# A nanobody against the thioesterase YigI

The surface this nanobody covers is mostly β-strand, with an adjoining loop. Small and hydrophobic side chains lie along the strands, bordered by several arginines. The target is the medium/long-chain acyl-CoA thioesterase YigI from an unclassified Planctomycetota bacterium, possibly as a single domain.

Target sequence: MSPDPAPLSSFNQHLGFEVEDREDGTSLVRLPEGHNLRNELGVVHGGVAMALLDSAMGRTAVRSLEPGARAATVQFSVQFLAPAEGRLTASARVARAGRSIAFMEGECIRDDGVVVARAHGTWAVRRPESA

Starting nanobody: QVQLVESGGGLVQAGGSLRLSCAASGRISKDSDMGWFRQAPGKEREFVAVVDLSTGSPDYAHSVKGRFTISRDNAKNTVYLQMNSLKPEDTAVYYCAVLDWLSPDSLSVYWGQGTQVTVSS

A model of the two together, with the target as the first chain:
Amino acid sequence: MSPDPAPLSSFNQHLGFEVEDREDGTSLVRLPEGHNLRNELGVVHGGVAMALLDSAMGRTAVRSLEPGARAATVQFSVQFLAPAEGRLTASARVARAGRSIAFMEGECIRDDGVVVARAHGTWAVRRPESA
Amino acid sequence: QVQLVESGGGLVQAGGSLRLSCAASGRISKDSDMGWFRQAPGKEREFVAVVDLSTGSPDYAHSVKGRFTISRDNAKNTVYLQMNSLKPEDTAVYYCAVLDWLSPDSLSVYWGQGTQVTVSS
Repeated sequence: MSPDPAPLSSFNQHLGFEVEDREDGTSLVRLPEGHNLRNELGVVHGGVAMALLDSAMGRTAVRSLEPGARAATVQFSVQFLAPAEGRLTASARVARAGRSIAFMEGECIRDDGVVVARAHGTWAVRRPESA
Repeated sequence: QVQLVESGGGLVQAGGSLRLSCAASGRISKDSDMGWFRQAPGKEREFVAVVDLSTGSPDYAHSVKGRFTISRDNAKNTVYLQMNSLKPEDTAVYYCAVLDWLSPDSLSVYWGQGTQVTVSS
């Protein structure tokens, strides 16, 4: 079993998110079982899925770039497809990367395999100064 | 405190050309990118083109490569989008954007009010 990855931002830590950095350069971001982040109908708040997706896409974008590069969200769209229940796992991939812009895609999935949300969007990229 | 003013939109027949300009007022760091996004009715805003204000290096959406050219005039804090071989699917409101890296960890995005481009068949 791989060691725990580097921690997320303080906001994501407050939400109880856990991260797994994979050898293929992608990162998974999870909301573990037993969370208390639900809406008035008892379903996990939709904003939680959005935060998971933003974190997974952003972390994957940075890891796809050279060391010292940064990425930040410009915009992304989310479709909510099913109720968010139990442990949630967000994953992401680089759909295409340019010099200053990366296009990211992500899915948030329950342990039973149901996709609760999908996202895609645009990240700004800042590469380290080249010599 | 960055204000962006777009101009150059309008109605044009398919195959025609338009040139958009966007003038920025206020302070923009030299680590900024400036460019264009567009939004058709009922669709999400999508990236079109951006230019790195320090290096002049451009980046384009796949759908516009070879037809659109972005350029800059840093003395005027202005970017231009030359749009050639326009198609009806290019019809959208075109928004100027500044991607301002305030620090290595902090991005601010500034948007203009948009200019309508309509390409008739």

All structures and binding effects described here come from prediction, not laboratory measurement. Numbering runs sequentially along each chain, without an antibody scheme. Substitutions are always in the binder, and target residues are labelled as such. Each design modifies the reference, meaning the best design so far, beginning with the starting nanobody.

## Design 1: D31Y/S54R

Asp31, in CDR1, forms a salt bridge with target Arg126, while Ser54 in CDR2 has no stable partner. For the D31Y/S54R variant, we'd expect stronger binding than the reference's, and both substitutions carry forward.

Tyr31 packs against target Arg126, and the Ser103 backbone gains a hydrogen bond to it. Arg54 sits near the like charge of target Arg99, which loses its hydrogen bond with Ser57. Aromatic packing on arginine plausibly explains the gain, though neither substitution is isolated.

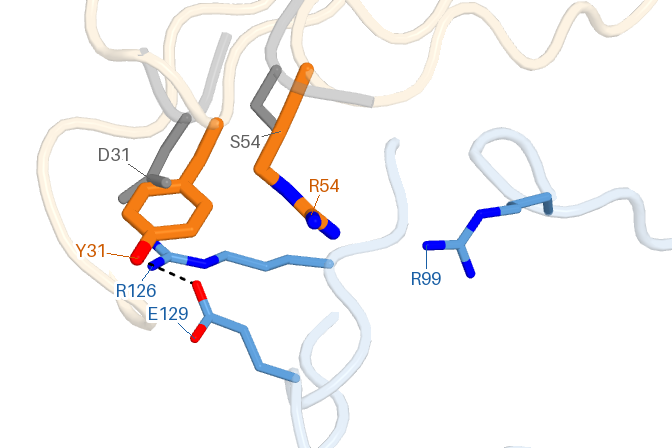
D31Y/S54R near target Arg99, Arg126 and Glu129, with old side chains gray, new ones orange and target residues blue. Each close-up shows one of several predicted models, with close polar atoms joined by dashes; a bond that most other predictions lack is treated as absent in the text.

## Design 2: D52N/W101E

Asp52 in CDR2 only grazes target Ser100. Trp101 in CDR3 lies across target Arg70, Ala71, Ala72, Ala124, Val125 and Arg126. Against the target, the D52N/W101E form is predicted to perform far worse than the reference, and is dropped.

No reliable binding pose emerges. The likelier cause is W101E, since a small, charged glutamate cannot replace an indole's broad nonpolar surface, even with arginines nearby.

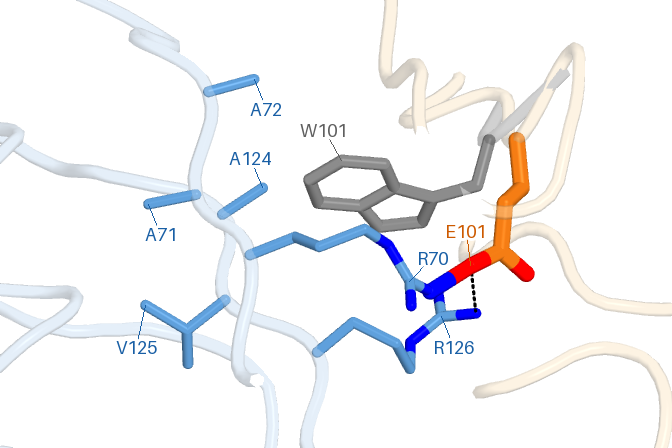
W101E with target Arg70, Ala71, Ala72, Ala124, Val125 and Arg126.

## Design 3: Y31K/L99F

Tyr31 rests on target Arg126, and Leu99 in CDR3 on target Val74. With Y31K/L99F in place, predicted binding falls, so the reference stands.

Lys31 forms a salt bridge with target Glu129 but brings positive charge beside target Arg126. Phe99 reaches further, adding target Ile101 and Ala124, while Leu107 loses target Ala124 and Pro104 loses target Arg126. Repulsion, crowding or both could be responsible.

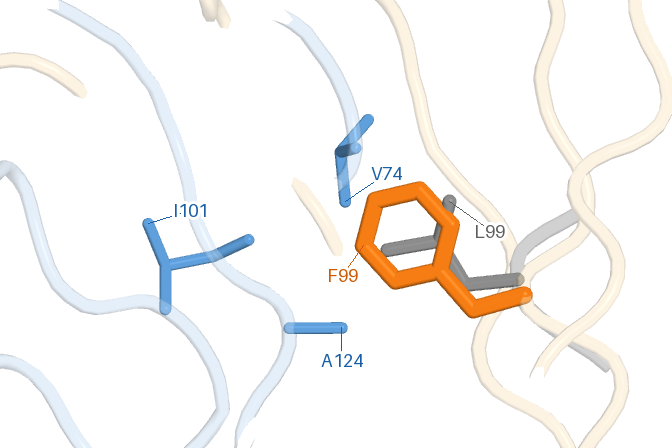
L99F with target Val74, Ile101 and Ala124.

## Design 4: Y31Q/P104W

Tyr31 and the CDR3 residue Pro104 both pack against target Arg126. With Y31Q/P104W installed, the nanobody is expected to prove an inferior binder, and neither substitution is kept.

Gln31 still touches target Arg126, but without a ring. Trp104 lies against target Arg70 instead, and Asp105 loses its salt bridge there. Poorer packing around target Arg126 may be the cost.

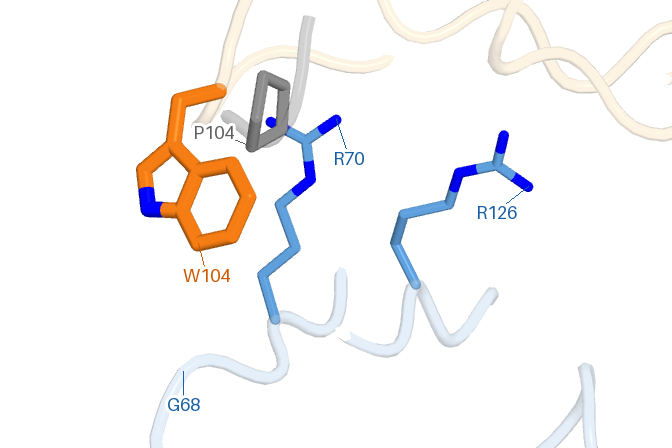
P104W with target Gly68, Arg70 and Arg126.

## Design 5: D52N/L102Q

Asp52 brushes target Ser100, and Leu102 in CDR3 makes no lasting contact. The D52N/L102Q variant should, by prediction, bind more tightly than the reference, and it becomes the new one.

Asn52 and Gln102 add no contacts, so the gain is largely unexplained, although Arg54 no longer sits close to target Arg99. The acceptance of D52N here points further toward W101E as the liability in design 2.

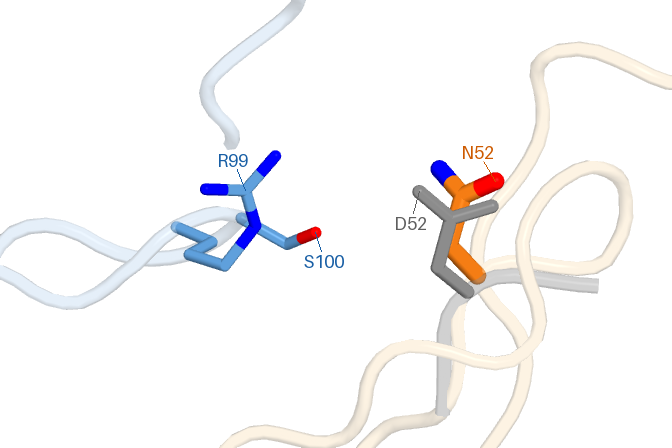
D52N with target Arg99 and Ser100.

## Design 6: Y31W/D33V

Tyr31 now packs on target Arg126 and Glu129, while Asp33, also in CDR1, hydrogen-bonds to target Ser100. The computed effect of Y31W/D33V on binding is positive, and this becomes the reference.

Trp31 keeps the tyrosine's partners. Val33 packs against target Ser100, which now hydrogen-bonds to Asn52, and framework Phe37 gains target Gln75. Hydrogen bonds from Asp59 and Ser103 to target Ile101 and Arg126, respectively, disappear. A larger ring could help, as could avoiding the cost of burying an aspartate.

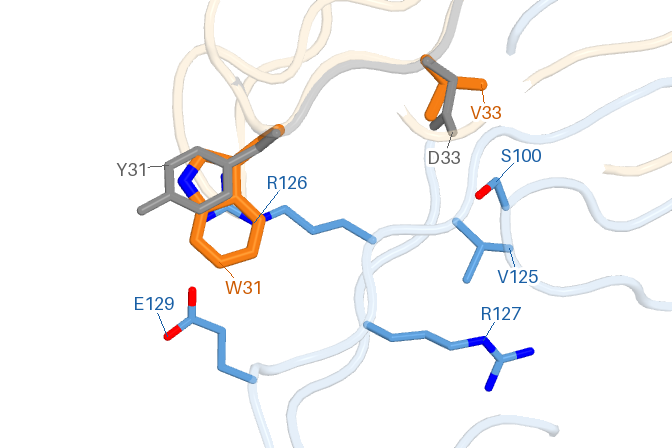
Y31W/D33V with target Ser100, Val125, Arg126, Arg127 and Glu129.

## Design 7: S57V/D59W

In CDR2, Ser57 touches target Arg99. Asp59 lies against target Gly98 and hydrogen-bonds to the backbone of target Arg99 and Ser100. For S57V/D59W, we'd expect much weaker binding than the reference's, and the pair is discarded.

Val57 scarcely reaches target Arg99. Trp59 packs on target Arg96, Gly98 and Ile101, but the backbone hydrogen bonds vanish, as do those from Asn52 and Tyr60. A carboxylate suits a loop's exposed amides, and extra packing apparently cannot replace it.

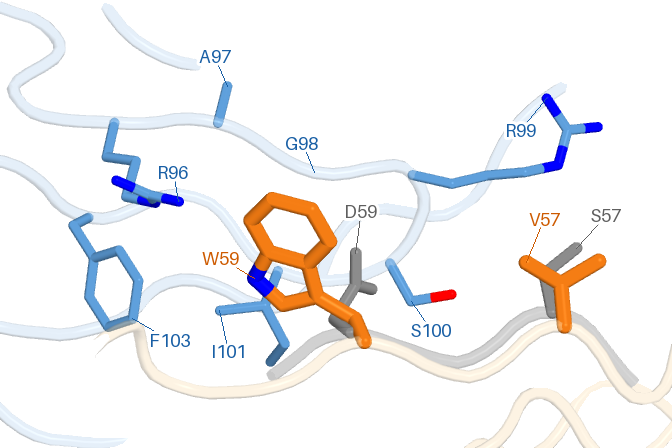
S57V/D59W with target Arg96 through Ile101, and Phe103.

## Design 8: W31Y/S103D

Trp31 covers target Arg126 and Glu129, and Ser103 in CDR3 just reaches that arginine. The W31Y/S103D form is predicted to perform on a par with the reference, which stays.

Tyr31 packs on target Arg126 and hydrogen-bonds to target Glu129. Asp103 makes a backbone hydrogen bond with the arginine but no salt bridge, which may be why its charge brings no evident benefit.

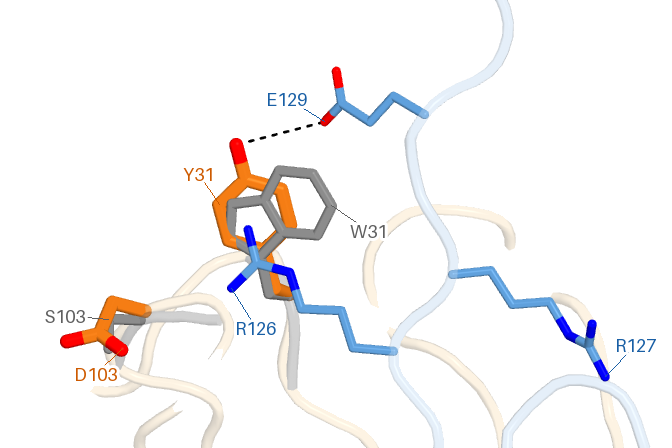
W31Y/S103D with target Arg126, Arg127 and Glu129.

## Design 9: G56D/L107W

Gly56 in CDR2 has no regular partner, while Leu107 in CDR3 sits on target Ala72 and Ala124. With G56D/L107W in place, modelled binding stays level, and neither is adopted.

Asp56 finds no partner either, and Trp107 retains only target Ala72. Leu99, Trp111 and Arg54 gain contacts, but Trp101 loses target Ala124 and Val125, and Val33 loses target Ser100. The larger side chain seems merely to redistribute packing.

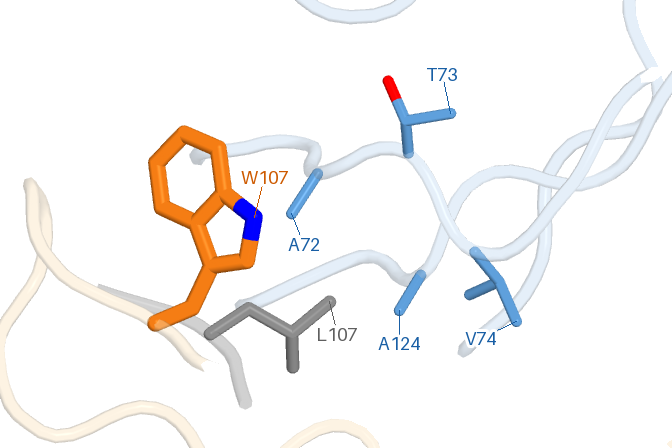
L107W with target Ala72, Thr73, Val74 and Ala124.

## Design 10: N52M/L107M

Asn52 hydrogen-bonds to target Ser100, and Leu107 contacts target Ala72 and Ala124. With N52M/L107M installed, the nanobody is predicted to be an equivalent binder, leaving the reference unchanged.

Met107 preserves the leucine's packing. Met52 rests against target Ser100, which gains a hydrogen bond from Asp59, perhaps compensating for the one lost.

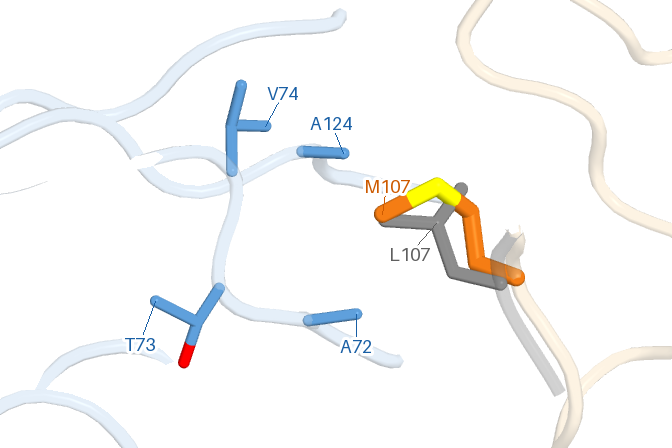
L107M with target Ala72, Thr73, Val74 and Ala124.

## Design 11: D59W/S103D

Asp59 holds the backbone of the target loop at Arg99 and Ser100, and Ser103 skims target Arg126. The D59W/S103D variant is expected to bind far less tightly than the reference, and is rejected.

The complex cannot be placed with confidence. Because S103D was tolerated in design 8 and D59W also appeared in design 7, losing the aspartate's hydrogen bonds, or adding bulk there, is the probable cause.

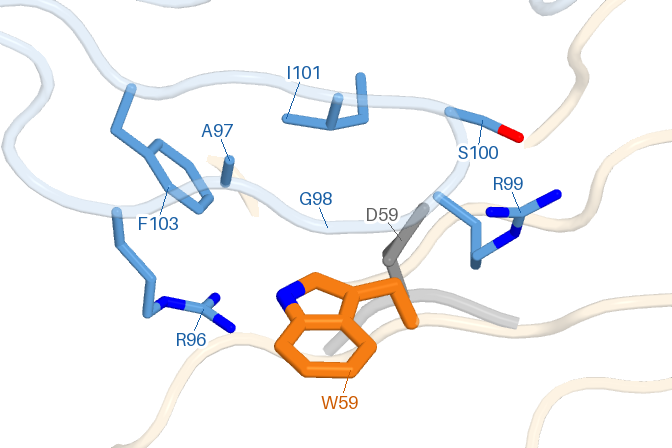
D59W overlaid on the earlier design's pose, with target Arg96 through Ile101, and Phe103.

## Design 12: V33T/L99S

Val33 packs on target Ser100, and Leu99 on target Val74. The predicted effect of V33T/L99S is strongly negative, so the reference holds.

This variant yields no trustworthy pose. Threonine keeps valine's shape, whereas serine removes most of the leucine and offers a hydroxyl to a hydrophobic patch. That makes L99S the stronger suspect, without isolating it.

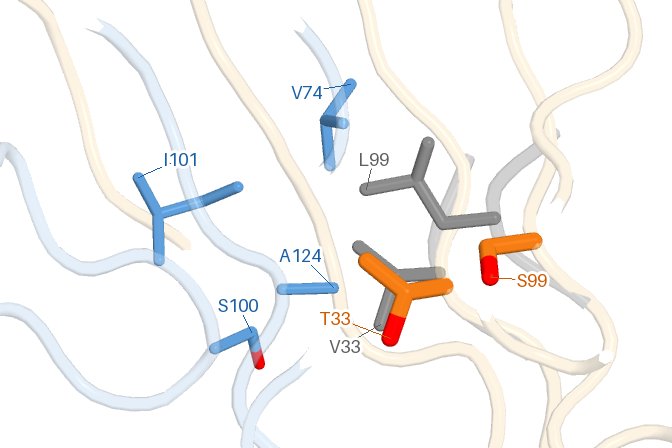
V33T/L99S overlaid on the earlier design's pose, with target Val74, Ser100, Ile101 and Ala124.

## Design 13: V33A/S57G

Val33 and Ser57 touch target Ser100 and Arg99, respectively. For V33A/S57G, we'd expect binding comparable to the reference's, and the pair is not retained.

Both smaller residues barely reach their partners. Val50 loses target Ile101, while Arg54 gains a hydrogen bond to the backbone of target Arg127. Packing from positions 33 and 57 appears to contribute little.

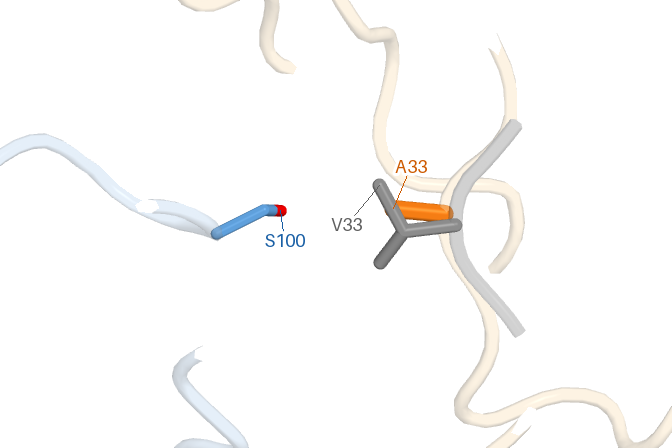
V33A with target Ser100.

## Design 14: W31Y/D105Y

Trp31 lies on target Arg126 and Glu129, and Asp105 in CDR3 forms a salt bridge with target Arg70. In the model, the W31Y/D105Y form performs about as well as the reference, which remains.

Tyr31 keeps both partners and hydrogen-bonds to target Glu129, while the Ser103 backbone again bonds to target Arg126. Tyr105 packs against target Arg70, suggesting that a ring can stand in for this salt bridge.

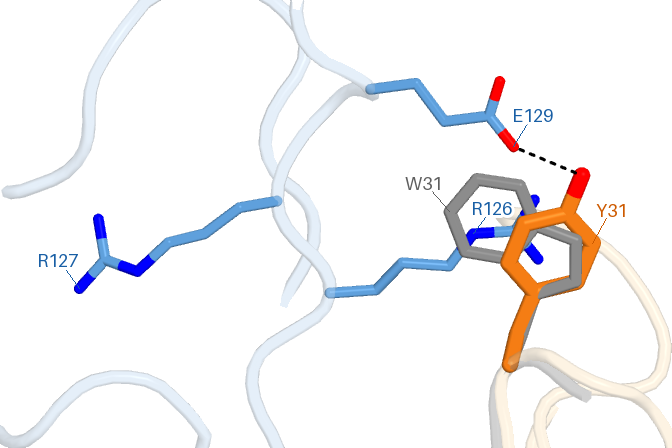
W31Y with target Arg126, Arg127 and Glu129.

## Design 15: W31Y/V33I

Within CDR1, Trp31 contacts target Arg126 and Glu129, and Val33 contacts target Ser100. With W31Y/V33I in place, predicted binding holds steady, and the reference is kept.

The packing partners are preserved, and Tyr31 again hydrogen-bonds to target Glu129. Tyrosine repeatedly matches tryptophan here, hinting that the gain in design 6 owed more to removing Asp33.

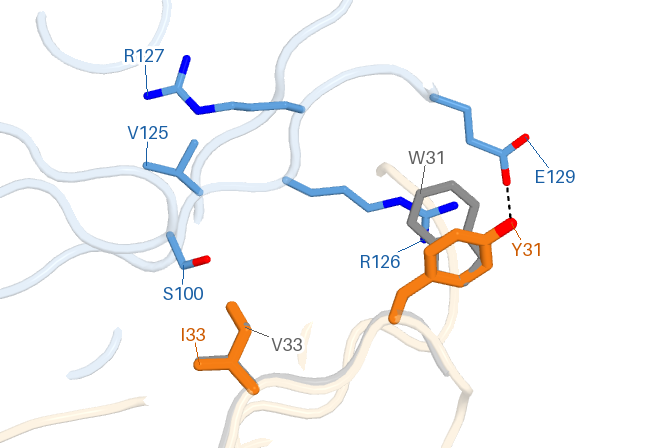
W31Y/V33I with target Ser100, Val125, Arg126, Arg127 and Glu129.

## Design 16: W101L/P104F

Trp101 spans target Arg70 to Ala72 and Ala124 to Arg126, with Pro104 also against that last arginine. With W101L/P104F installed, the nanobody is predicted to be a far inferior binder, and is set aside.

Leu101 retains only target Val125 and Arg126, and Phe104 lies on target Arg70. Despite new backbone hydrogen bonds, framework contacts with target Val74 and Thr122 are lost. Leucine seems too small to bridge the strands, though replacing the proline may also cost something.

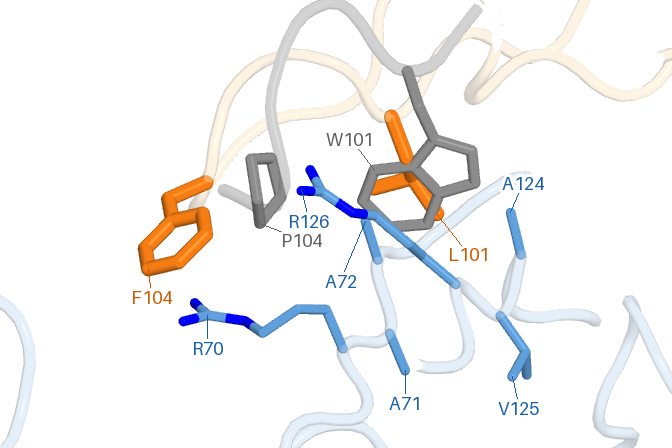
W101L/P104F with target Arg70, Ala71, Ala72, Ala124, Val125 and Arg126.

## Design 17: V33I/L107N

Val33 rests on target Ser100, and Leu107 on target Ala72 and Ala124. By prediction, V33I/L107N should bind as well as the reference, which it does not replace.

Asn107 only grazes target Ala72, but Leu99 picks up that alanine and Ile33 shifts onto target Ala124. Neighbours apparently cover what the leucine vacates.

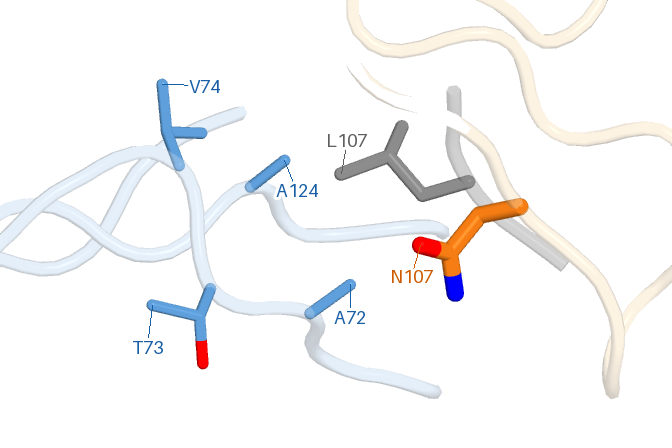
L107N with target Ala72, Thr73, Val74 and Ala124.

## What the target wants

The best overall is design 6, which carries D31W/D33V/D52N/S54R/L102Q. It has a confidently modelled interface and is predicted to bind far better than the starting nanobody.

Final nanobody: QVQLVESGGGLVQAGGSLRLSCAASGRISKWSVMGWFRQAPGKEREFVAVVNLRTGSPDYAHSVKGRFTISRDNAKNTVYLQMNSLKPEDTAVYYCAVLDWQSPDSLSVYWGQGTQVTVSS

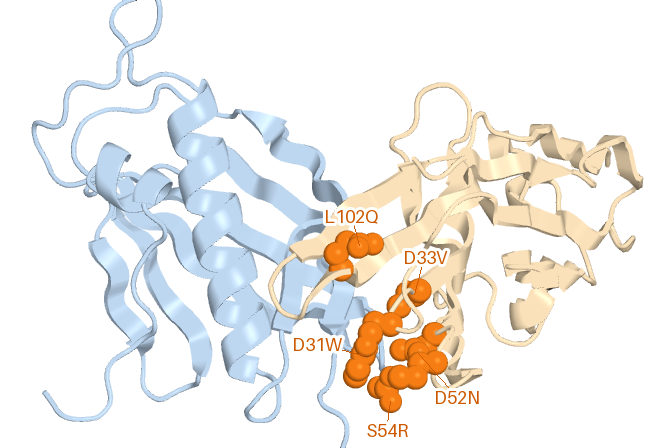
The final complex, with the target pale blue, the binder pale orange and side chains that differ from the start as orange spheres.

The predictions favor Trp101 across the target strands bearing Ala72 and Ala124, Asp59 against the backbone of the target's Gly98–Ser100 loop, and a medium-sized hydrophobe, Leu99, on target Val74. Around target Arg126, they favor tyrosine or tryptophan at position 31, with Pro104 retained. Framework Phe37, Phe47 and Glu44 supply further packing and hydrogen bonds, but were never varied.

Position 33 appears to suit alanine, valine or isoleucine, while positions 52, 105 and 107 accept differing chemistries. Since substitutions came in pairs, these assignments are inferences. The predictions argue against shrinking Trp101, replacing Asp59 with a bulky ring, making position 99 polar or larger, putting large aromatics at 104, and placing lysine beside target Arg126.